# Mutating a minibinder against a bacterial DUF59 protein

The target is a bacterial DUF59 domain-containing protein. Its binding site combines a proline-containing loop, neighbouring helices and a C-terminal stretch rich in leucine and glutamate.

Target sequence: MSEEIKPGEDVEQSTEAVAEEVPPVSDVSTEEATAAASETPTAGSDLSDEELETNIVEMIKTVYDPEIPVNVYDLGLIYAIRINPDRTVNIRMTLTAPNCPAAGFLPGQVEQRVRTMDEVTDAEVELTFDPPYHPDMMSEEAKLELGFL

The binder has 94 residues and three helices.

Starting sequence: SREAQRLVDRYMRQVEEFHEEHGDELRELRRRVRERAAELDPEEVQEFLLRIHPDHRRQVKEILEEYRRFSPEEREEFEREHRRRMREFHERHR

Computed backbone of the complex, before any changes:
Amino acid sequence: MSEEIKPGEDVEQSTEAVAEEVPPVSDVSTEEATAAASETPTAGSDLSDEELETNIVEMIKTVYDPEIPVNVYDLGLIYAIRINPDRTVNIRMTLTAPNCPAAGFLPGQVEQRVRTMDEVTDAEVELTFDPPYHPDMMSEEAKLELGFL
Amino acid sequence: SREAQRLVDRYMRQVEEFHEEHGDELRELRRRVRERAAELDPEEVQEFLLRIHPDHRRQVKEILEEYRRFSPEEREEFEREHRRRMREFHERHR
């Protein structure tokens, strides 16, 4: 079904509201590679996909890389967040290097944190190195903290 | 510009203060992660990192708000000086 974005409500993040693979919402980052908010109807008593994705991002920001002590979202490690109609959540993420010592627990920590949310029925994290990570993926906050701004 | 330099100076003071307060614990955590990651409790690691960051993150956001109001030339000066001083900071504390 066709869906049109109404950008009158709130901040638009780099997620775009075009294809089903990158359906941006106004309160969430819009990137073709990062957003998958699609079609949760909102009736004031339920969270919209937009609101849910914002909350998921805030939860992910509670997970820190112990080598580079910046949260994994600001480091640019989260490539995609997909909210399914049954409110399960699929997350694609990477690491700053393929042999990072924290590889053993970071994806699991992200998965666990998102699973604690009442609005989420389940969460699954896929670790990927495609595309390869690079520093341009960092937010301005991370760049300032690390000296790359 | 004096404004870019003042902002860099202010941020670097915040960085030095954060390091003075938490730097030894962070260095020890990094060492444990590198040497004995399998022995770490991931929730304990995250709880520590979460505890030490809230004030620092607020300070970072405040610096960025001022930086974003700079002209392009002021931003370039900030970026150049900030990169230089962060490199020096990391060299001193490695």

None of these binders has been made or tested, so all structures and binding effects are predictions. Every mutation is in the binder, and each mutant is compared with the parent sequence, the best design up to that point.

## 1. Tyr11Gln, Lys61Gly and Ile63Phe

Binder Tyr11 and Ile63 rest against target Leu144, while binder Lys61 grazes target Glu141. What follows from changing all three?

The modelled interaction gets much weaker, and no reliable binding arrangement emerges. The fit around target Leu144 may suffer, and glycine may loosen the second helix, but these effects cannot be separated.

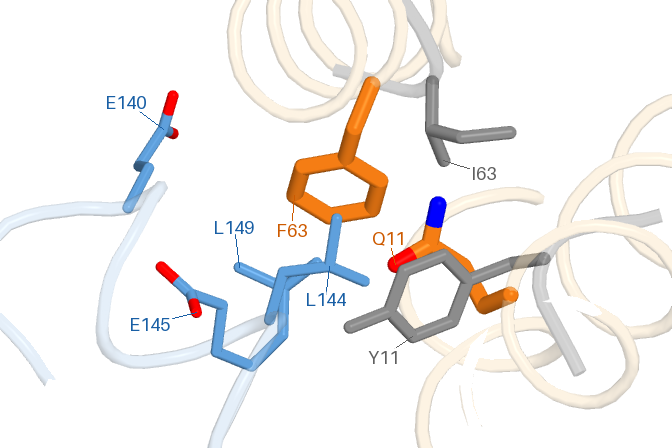
Tyr11Gln and Ile63Phe overlaid on the parent pose near target Leu144, with old side chains gray, new ones orange and target residues blue. Dashes in these pictures mark polar contacts in a single prediction; only those that persist from model to model count as bonds in the text.

## 2. Leu50Arg and Lys61Arg

Binder Leu50 lies against target Thr62, and binder Lys61 just reaches target Glu141. How do two arginines fare here?

Together they are predicted to diminish binding sharply. The mutant cannot be placed with confidence, so no contacts reveal which mutation is responsible.

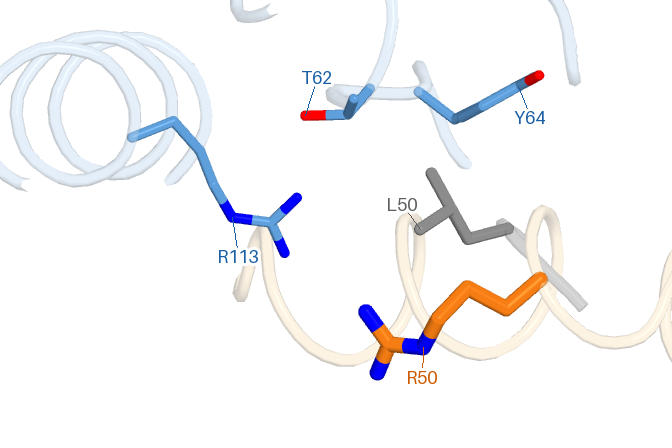
Leu50Arg overlaid on the parent pose beside target Thr62, Tyr64 and Arg113.

## 3. Ala37Pro and Glu43Asp

Ala37, in a binder loop, brushes target Pro101, and binder Glu43 forms a salt bridge with target Arg113. Do these mutations matter?

Predicted binding is essentially unchanged, and the parent sequence stays. Binder Pro37 meets target Ala102, while the shorter Asp43 loses the bridge and only skims target Gln109 and Gln112. The bridge may be dispensable, or the proline may compensate.

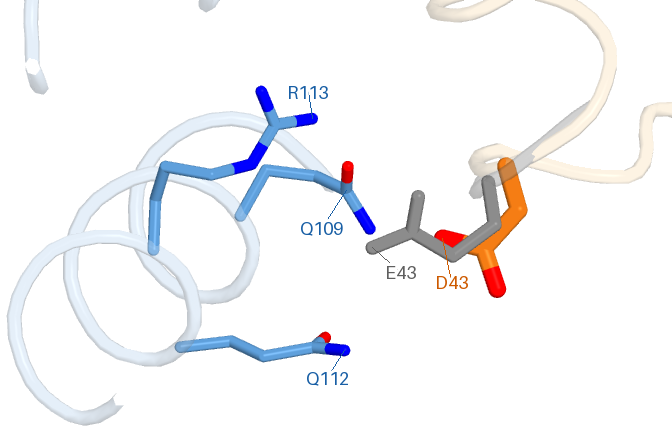
Glu43Asp with target Gln109, Gln112 and Arg113.

## 4. Arg30Val, Glu79Ile and His90Met

Binder Arg30 hydrogen-bonds to the backbone of target Glu67. In the binder's third helix, Glu79 contacts target Leu149 and His90 grazes target Leu146. What do three hydrophobic replacements do?

They are expected to reduce affinity greatly, leaving no dependable pose. Valine cannot supply arginine's side-chain hydrogen bond, which is one possible contribution.

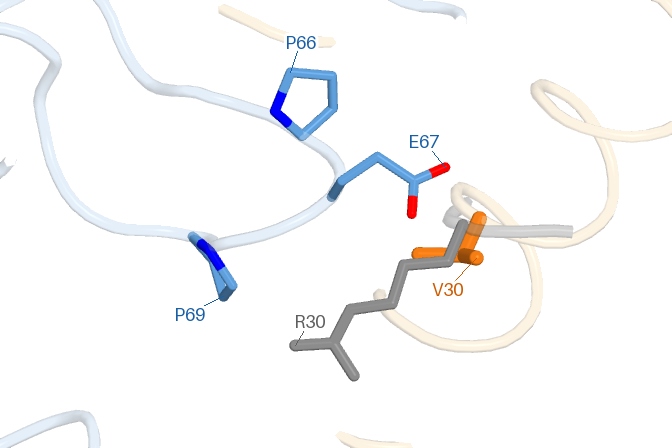
Arg30Val overlaid on the parent pose near target Pro66, Glu67 and Pro69.

## 5. His56Thr and His82Phe

Binder His56 hydrogen-bonds to target Glu145. Binder His82 sits against target Leu144 and Gly147, bonding to the leucine's backbone. Can threonine and phenylalanine take over?

Predicted binding falls steeply, and the binder's placement becomes uncertain. Phenylalanine's ring cannot make that backbone bond, and threonine may be too short to reach the glutamate.

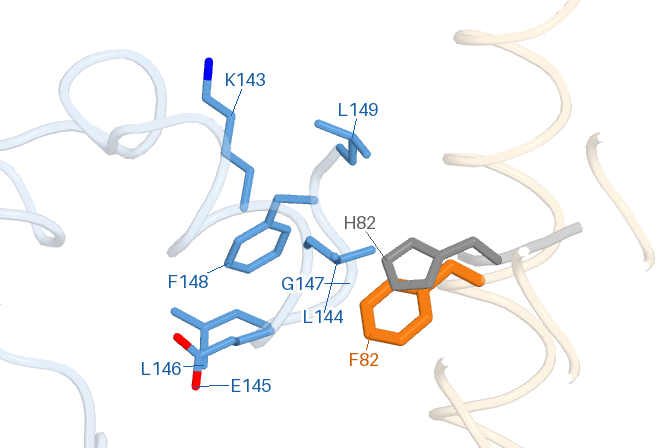
His82Phe overlaid on the parent pose beside target residues Lys143 through Leu149.

## 6. Glu43Asp and Leu50Gln

Binder Glu43 pairs with target Arg113, and binder Leu50 contacts target Thr62. What happens when the first shortens and the second turns polar?

The modelled interaction gets far weaker, with no convincing complex. Because mutant 3 tolerates Glu43Asp, suspicion falls on Leu50Gln, which may offer too little nonpolar surface, though it is not tried alone.

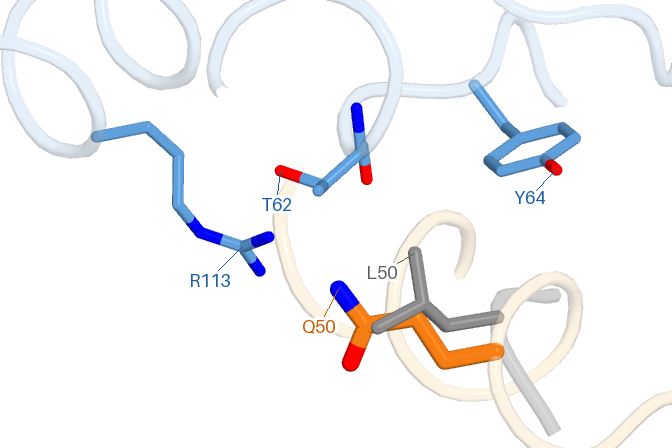
Leu50Gln overlaid on the parent pose near target Thr62, Tyr64 and Arg113.

## 7. Glu43Gln, His53Phe and Leu64Pro

Binder Glu43 bridges to target Arg113. Binder His53 contacts target Tyr64 and Pro69, bonding to the proline's backbone, and binder Leu64 lies against target Glu140, Glu141 and Leu144. How does this reworked second helix perform?

A large drop in affinity is expected, and no trustworthy pose is found. Proline is a plausible cause because it interrupts a helix's backbone hydrogen bonds, although the other mutations may contribute.

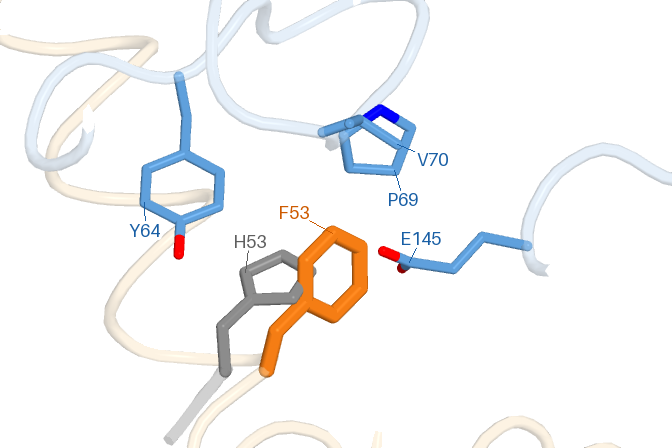
His53Phe overlaid on the parent pose beside target Tyr64 and Pro69.

## 8. Tyr11Val and Phe78His

Binder Tyr11 and Phe78 both touch target Leu144, and the phenylalanine also reaches target Leu149. What comes of replacing these aromatics?

The pair is predicted to diminish binding severely, leaving the contacts unresolved. A small valine and a more polar ring together probably cover the target's leucines less well.

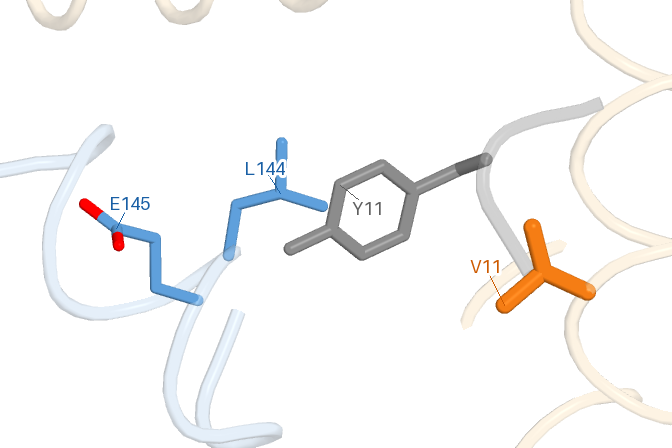
Tyr11Val overlaid on the parent pose near target Leu144 and Glu145.

## 9. Leu50Arg and Arg57Glu

Binder Leu50 contacts target Thr62. Binder Arg57 forms a salt bridge with target Asp74 but also sits near the positive target Lys61. What does rearranging these charges do?

The modelled interaction gets much stronger, and this mutant becomes the parent sequence. Binder Arg50 hydrogen-bonds to the backbone of target Thr62 and lies along target Thr62, Tyr64 and Arg113, despite sharing the last one's charge. Binder Glu57 hydrogen-bonds to target Tyr64 and Asn71, while binder Pro42 loses contact with target Gln109.

The new bonds and relief from repulsion by target Lys61 probably outweigh the lost salt bridge. Leu50Arg also appears in mutant 2, so the accompanying mutation evidently matters.

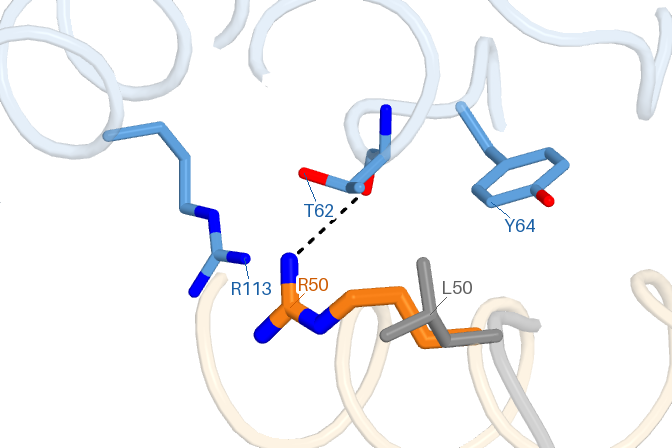
Leu50Arg with target Thr62, Tyr64 and Arg113.

## 10. Leu49Val, Tyr67Leu and Arg68Leu

Binder Leu49 touches target Tyr64, binder Tyr67 touches target Leu149, and binder Arg68 pairs with target Glu140 and Glu141. How do smaller aliphatic residues compare?

They are expected to reduce affinity markedly, and the complex is no longer well defined. Lost salt bridges and a shorter hydrophobic reach could both contribute.

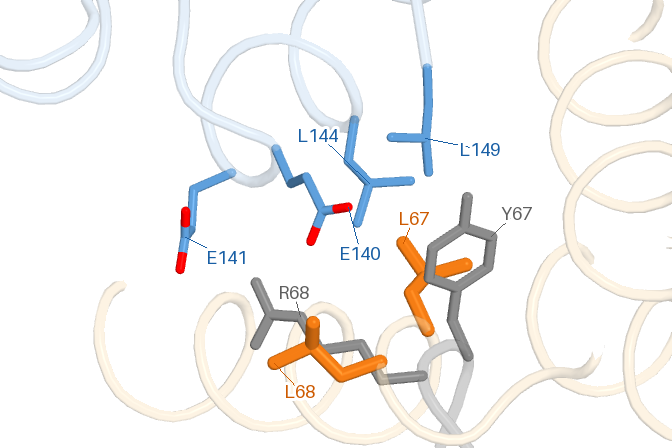
Arg68Leu and Tyr67Leu overlaid on the parent pose near target Glu140, Glu141 and Leu149.

## 11. His56Tyr and Glu57Arg

Binder His56 rests on target Glu145, and binder Glu57 bonds to target Tyr64 and Asn71. What if arginine returns beside a new tyrosine?

The modelled interaction gets weaker. Binder Tyr56 keeps the glutamate contact, but Arg57 gives up both hydrogen bonds and again approaches target Lys61. Binder His53 also loses its packing against target Pro69. This suggests that glutamate accounts for part of mutant 9's gain.

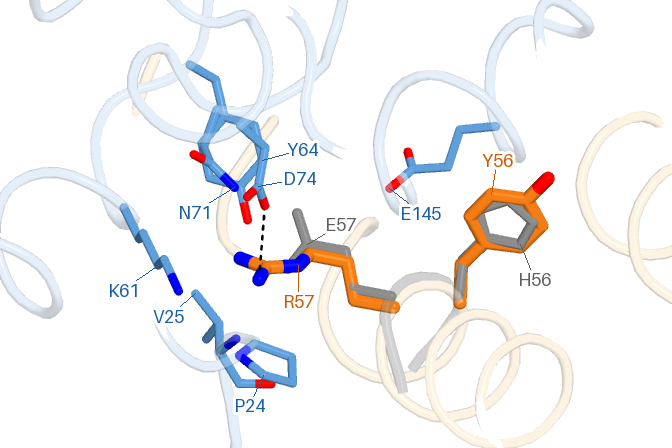
Glu57Arg and His56Tyr, with the parent overlaid on the new pose, near target Lys61, Tyr64, Asn71 and Glu145.

## 12. Arg30Asn, Pro42Tyr and Gln46Tyr

Binder Arg30 now skims target Pro66 and Glu67, and binder Pro42 meets target Phe105. Binder Gln46 fits against target Val63, Tyr64 and Gln109, bonding to the tyrosine's backbone. What is the effect of an asparagine and two tyrosines?

Binding is predicted to diminish greatly, with no credible docking arrangement. The bulky rings may crowd the interface and displace the glutamine's backbone bond.

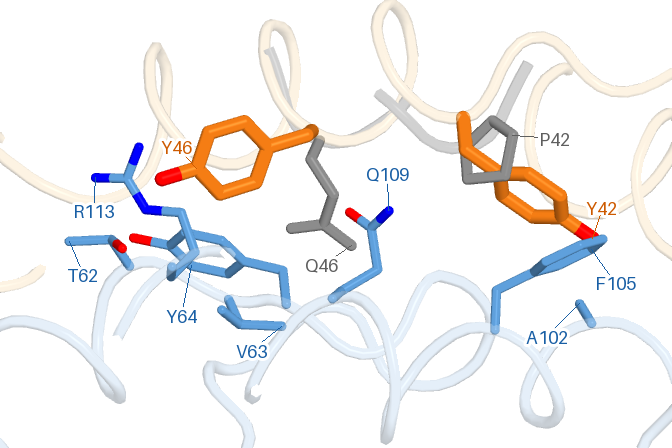
Gln46Tyr and Pro42Tyr overlaid on the parent pose near target Val63, Tyr64, Phe105 and Gln109.

## 13. Tyr11His, Glu25Gln and His53Met

Binder Tyr11 contacts target Leu144, and binder His53 contacts target Tyr64 and Pro69; each also bonds to the target backbone. Binder Glu25 has no lasting target partner. How does this trio fare?

It is expected to enhance affinity, and all three mutations enter the parent sequence. Binder His11 and Met53 keep the packing without the hydrogen bonds, while Gln25 remains unengaged. Binder Leu29, Val33 and Pro42 gain contacts with target Pro66, Pro101 and Gln109, respectively. Flexible methionine may let the binder settle more snugly, but no single mutation can be credited.

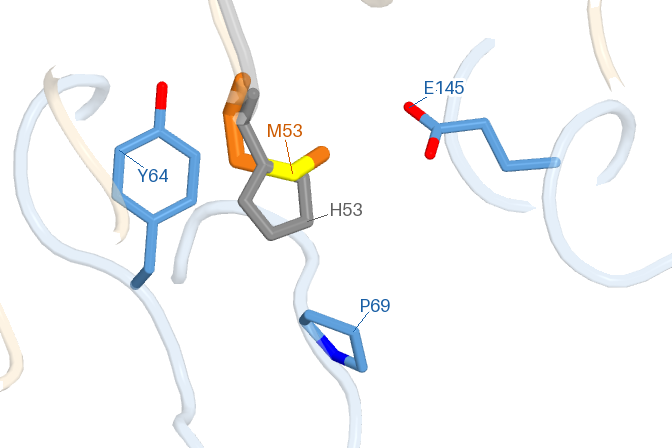
His53Met with target Tyr64, Pro69 and Glu145.

## 14. Leu26Tyr, Gln46Asn and Arg68His

Binder Leu26 touches target Pro69. Binder Gln46 contacts target Val63 and Gln109 and bonds to the backbone of target Tyr64, while binder Arg68 bridges target Glu140 and Glu141. Where do these mutations lead?

Predicted affinity declines. Binder Tyr26 adds a bond to the backbone of target Pro66, but binder Leu29 and Arg30 lose their packing on that loop. Binder Asn46 keeps its backbone bond yet misses target Gln109, and His68 trades the salt bridges for a hydrogen bond to target Glu140. The losses apparently outweigh the gain.

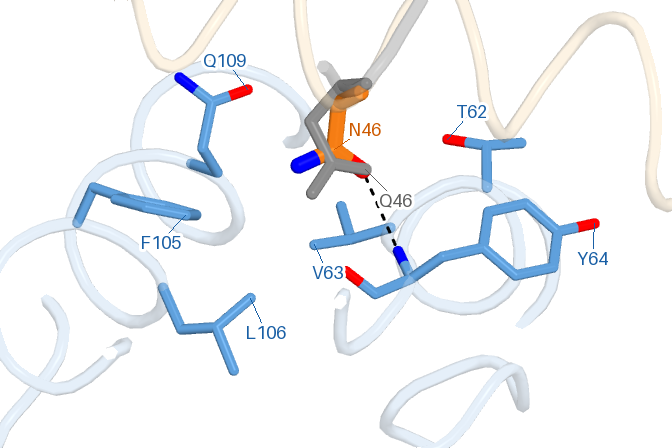
Gln46Asn with target Val63, Tyr64 and Gln109.

## 15. Leu64Val and Arg68Ala

Binder Leu64 lies against target Glu140, Glu141 and Leu144, and binder Arg68 pairs with the same glutamates. What does trimming both do?

The modelled interaction gets far weaker, and the pose becomes unreliable. Removing the positive charge beside this acidic pair is a likely reason, though valine's share cannot be judged from this mutant alone.

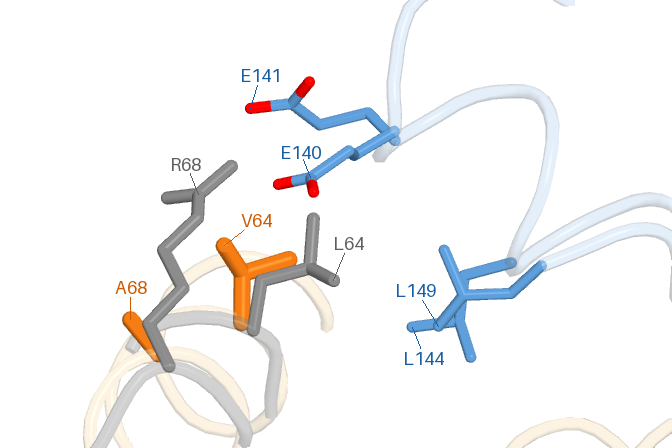
Leu64Val and Arg68Ala overlaid on the parent pose near target Glu140, Glu141 and Leu144.

## 16. His11Asn, Val60Asn and Arg68His

Binder His11 touches target Leu144, binder Val60 sits among target Glu141, Leu144 and Glu145, and binder Arg68 bridges target Glu140 and Glu141. How does the complex respond to these replacements?

They are predicted to diminish binding, and the binder adopts a different pose. Its Asn11 bonds to the target backbone at Pro98 and Asn99, its Asn60 at target Thr96, and its His68 at target Phe129. The move suggests that these polar residues suit the original leucine and glutamate patch less well.

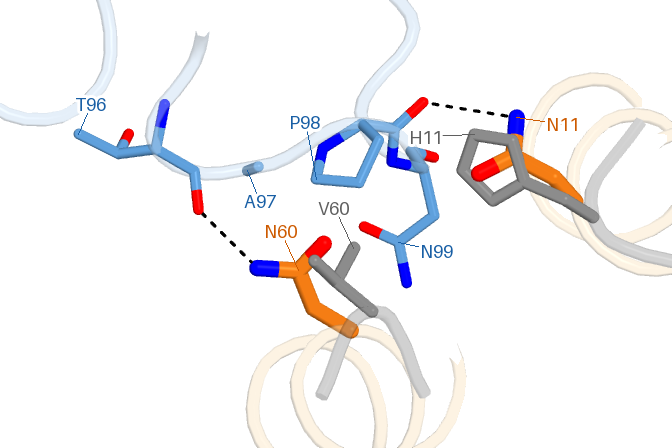
Val60Asn and His11Asn, with the parent overlaid on the new pose, beside target Thr96 through Asn99.

## 17. Val33Lys, Glu44Asn and Val60Lys

Binder Val33 contacts target Pro66 and Pro101, binder Val60 contacts target Glu141, Leu144 and Glu145, and binder Glu44 has no consistent target partner. What do two lysines and an asparagine bring?

This mutant is expected to reduce affinity. Binder Lys60 gains a salt bridge with target Glu145, and binder Lys33 bonds to the backbone of target Ala102. However, binder Leu26, Leu29 and Ala37 lose contact with target prolines, and binder Glu57 nears the like-charged target Asp74. The new polar contacts seem insufficient to repay those costs.

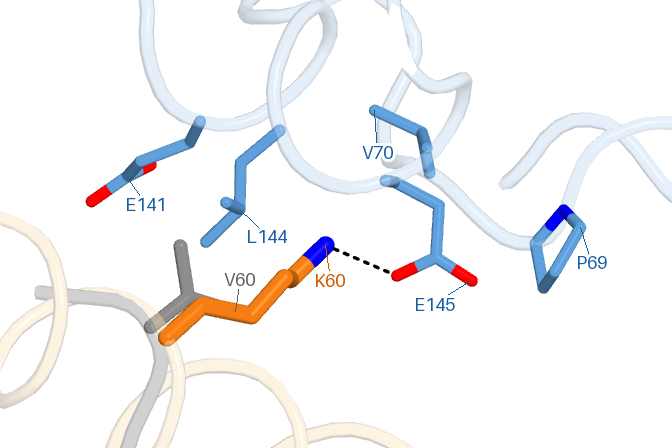
Val60Lys with target Glu141, Leu144 and Glu145.

## 18. Arg34Gln and Leu64Val

Binder Arg34 forms a salt bridge with target Glu67, and binder Leu64 rests against target Glu140, Glu141 and Leu144. What changes when both shorten?

Modelled binding stays about level, so the parent sequence is retained. Binder Gln34 hydrogen-bonds to target Glu67, and Val64 keeps the leucine's partners. Binder Val33 leaves target Pro101, while the two chains' Lys61 residues move apart. Tolerance of valine here points to Arg68Ala as the likelier problem in mutant 15.

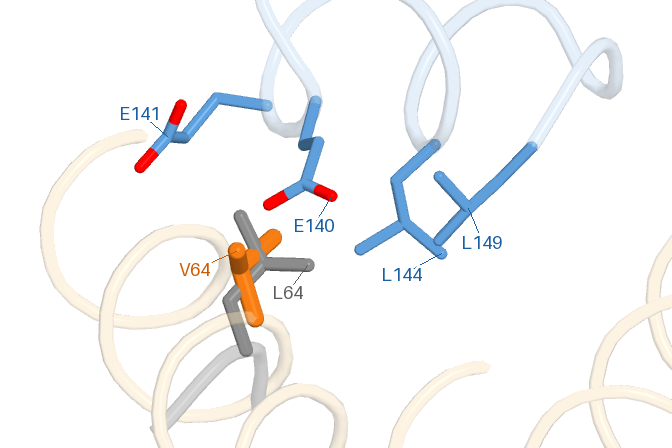
Leu64Val with target Glu140, Glu141 and Leu144.

## What this target wants from a binder

The best design is mutant 13, predicted to bind far more strongly than the starting sequence. It carries Tyr11His, Glu25Gln, Leu50Arg, His53Met and Arg57Glu.

Final sequence: SREAQRLVDRHMRQVEEFHEEHGDQLRELRRRVRERAAELDPEEVQEFLRRIMPDHERQVKEILEEYRRFSPEEREEFEREHRRRMREFHERHR

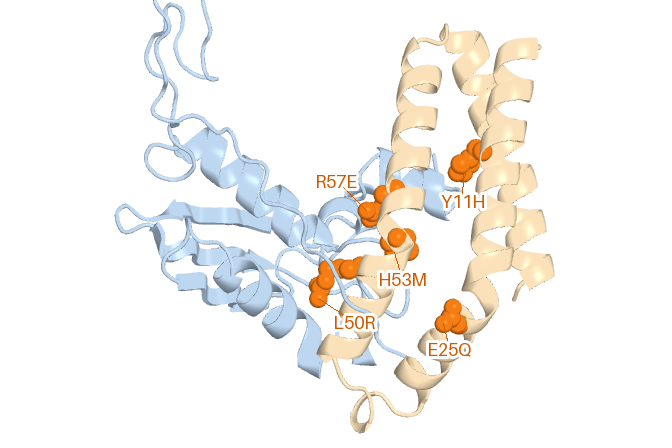
The whole final complex, with the target pale blue, the binder pale orange and side chains that differ from the start as orange spheres.

Around target Tyr64, the predictions favor hydrogen bonding alongside nonpolar packing. Binder Gln46 and Arg50 bond to the target backbone, and binder Glu57 bonds to target Tyr64 and Asn71. Aliphatic or flexible hydrophobic side chains at binder Leu26, Leu29, Val33, Leu49 and Met53 cover the tyrosine and nearby prolines.

At the target's C-terminus, they favor surrounding target Leu144 and Leu149 with hydrophobic or aromatic residues: binder His11, Val60, Ile63, Leu64, Tyr67 and Phe78, with valine apparently acceptable at 64. Binder His82 supplies a backbone hydrogen bond, and Arg68 supplies a long, positive partner for target Glu140 and Glu141. Every mutant lacking that arginine has weaker predicted binding.

The predictions disfavor proline or glycine in the middle of the binder's second helix, positive charge at its position 57, polar residues at 60, and a bulkier or shorter residue at 46. Since every mutant combines mutations, these preferences remain inferences, but they suggest that a new hydrogen bond or salt bridge should be weighed against the packing it displaces.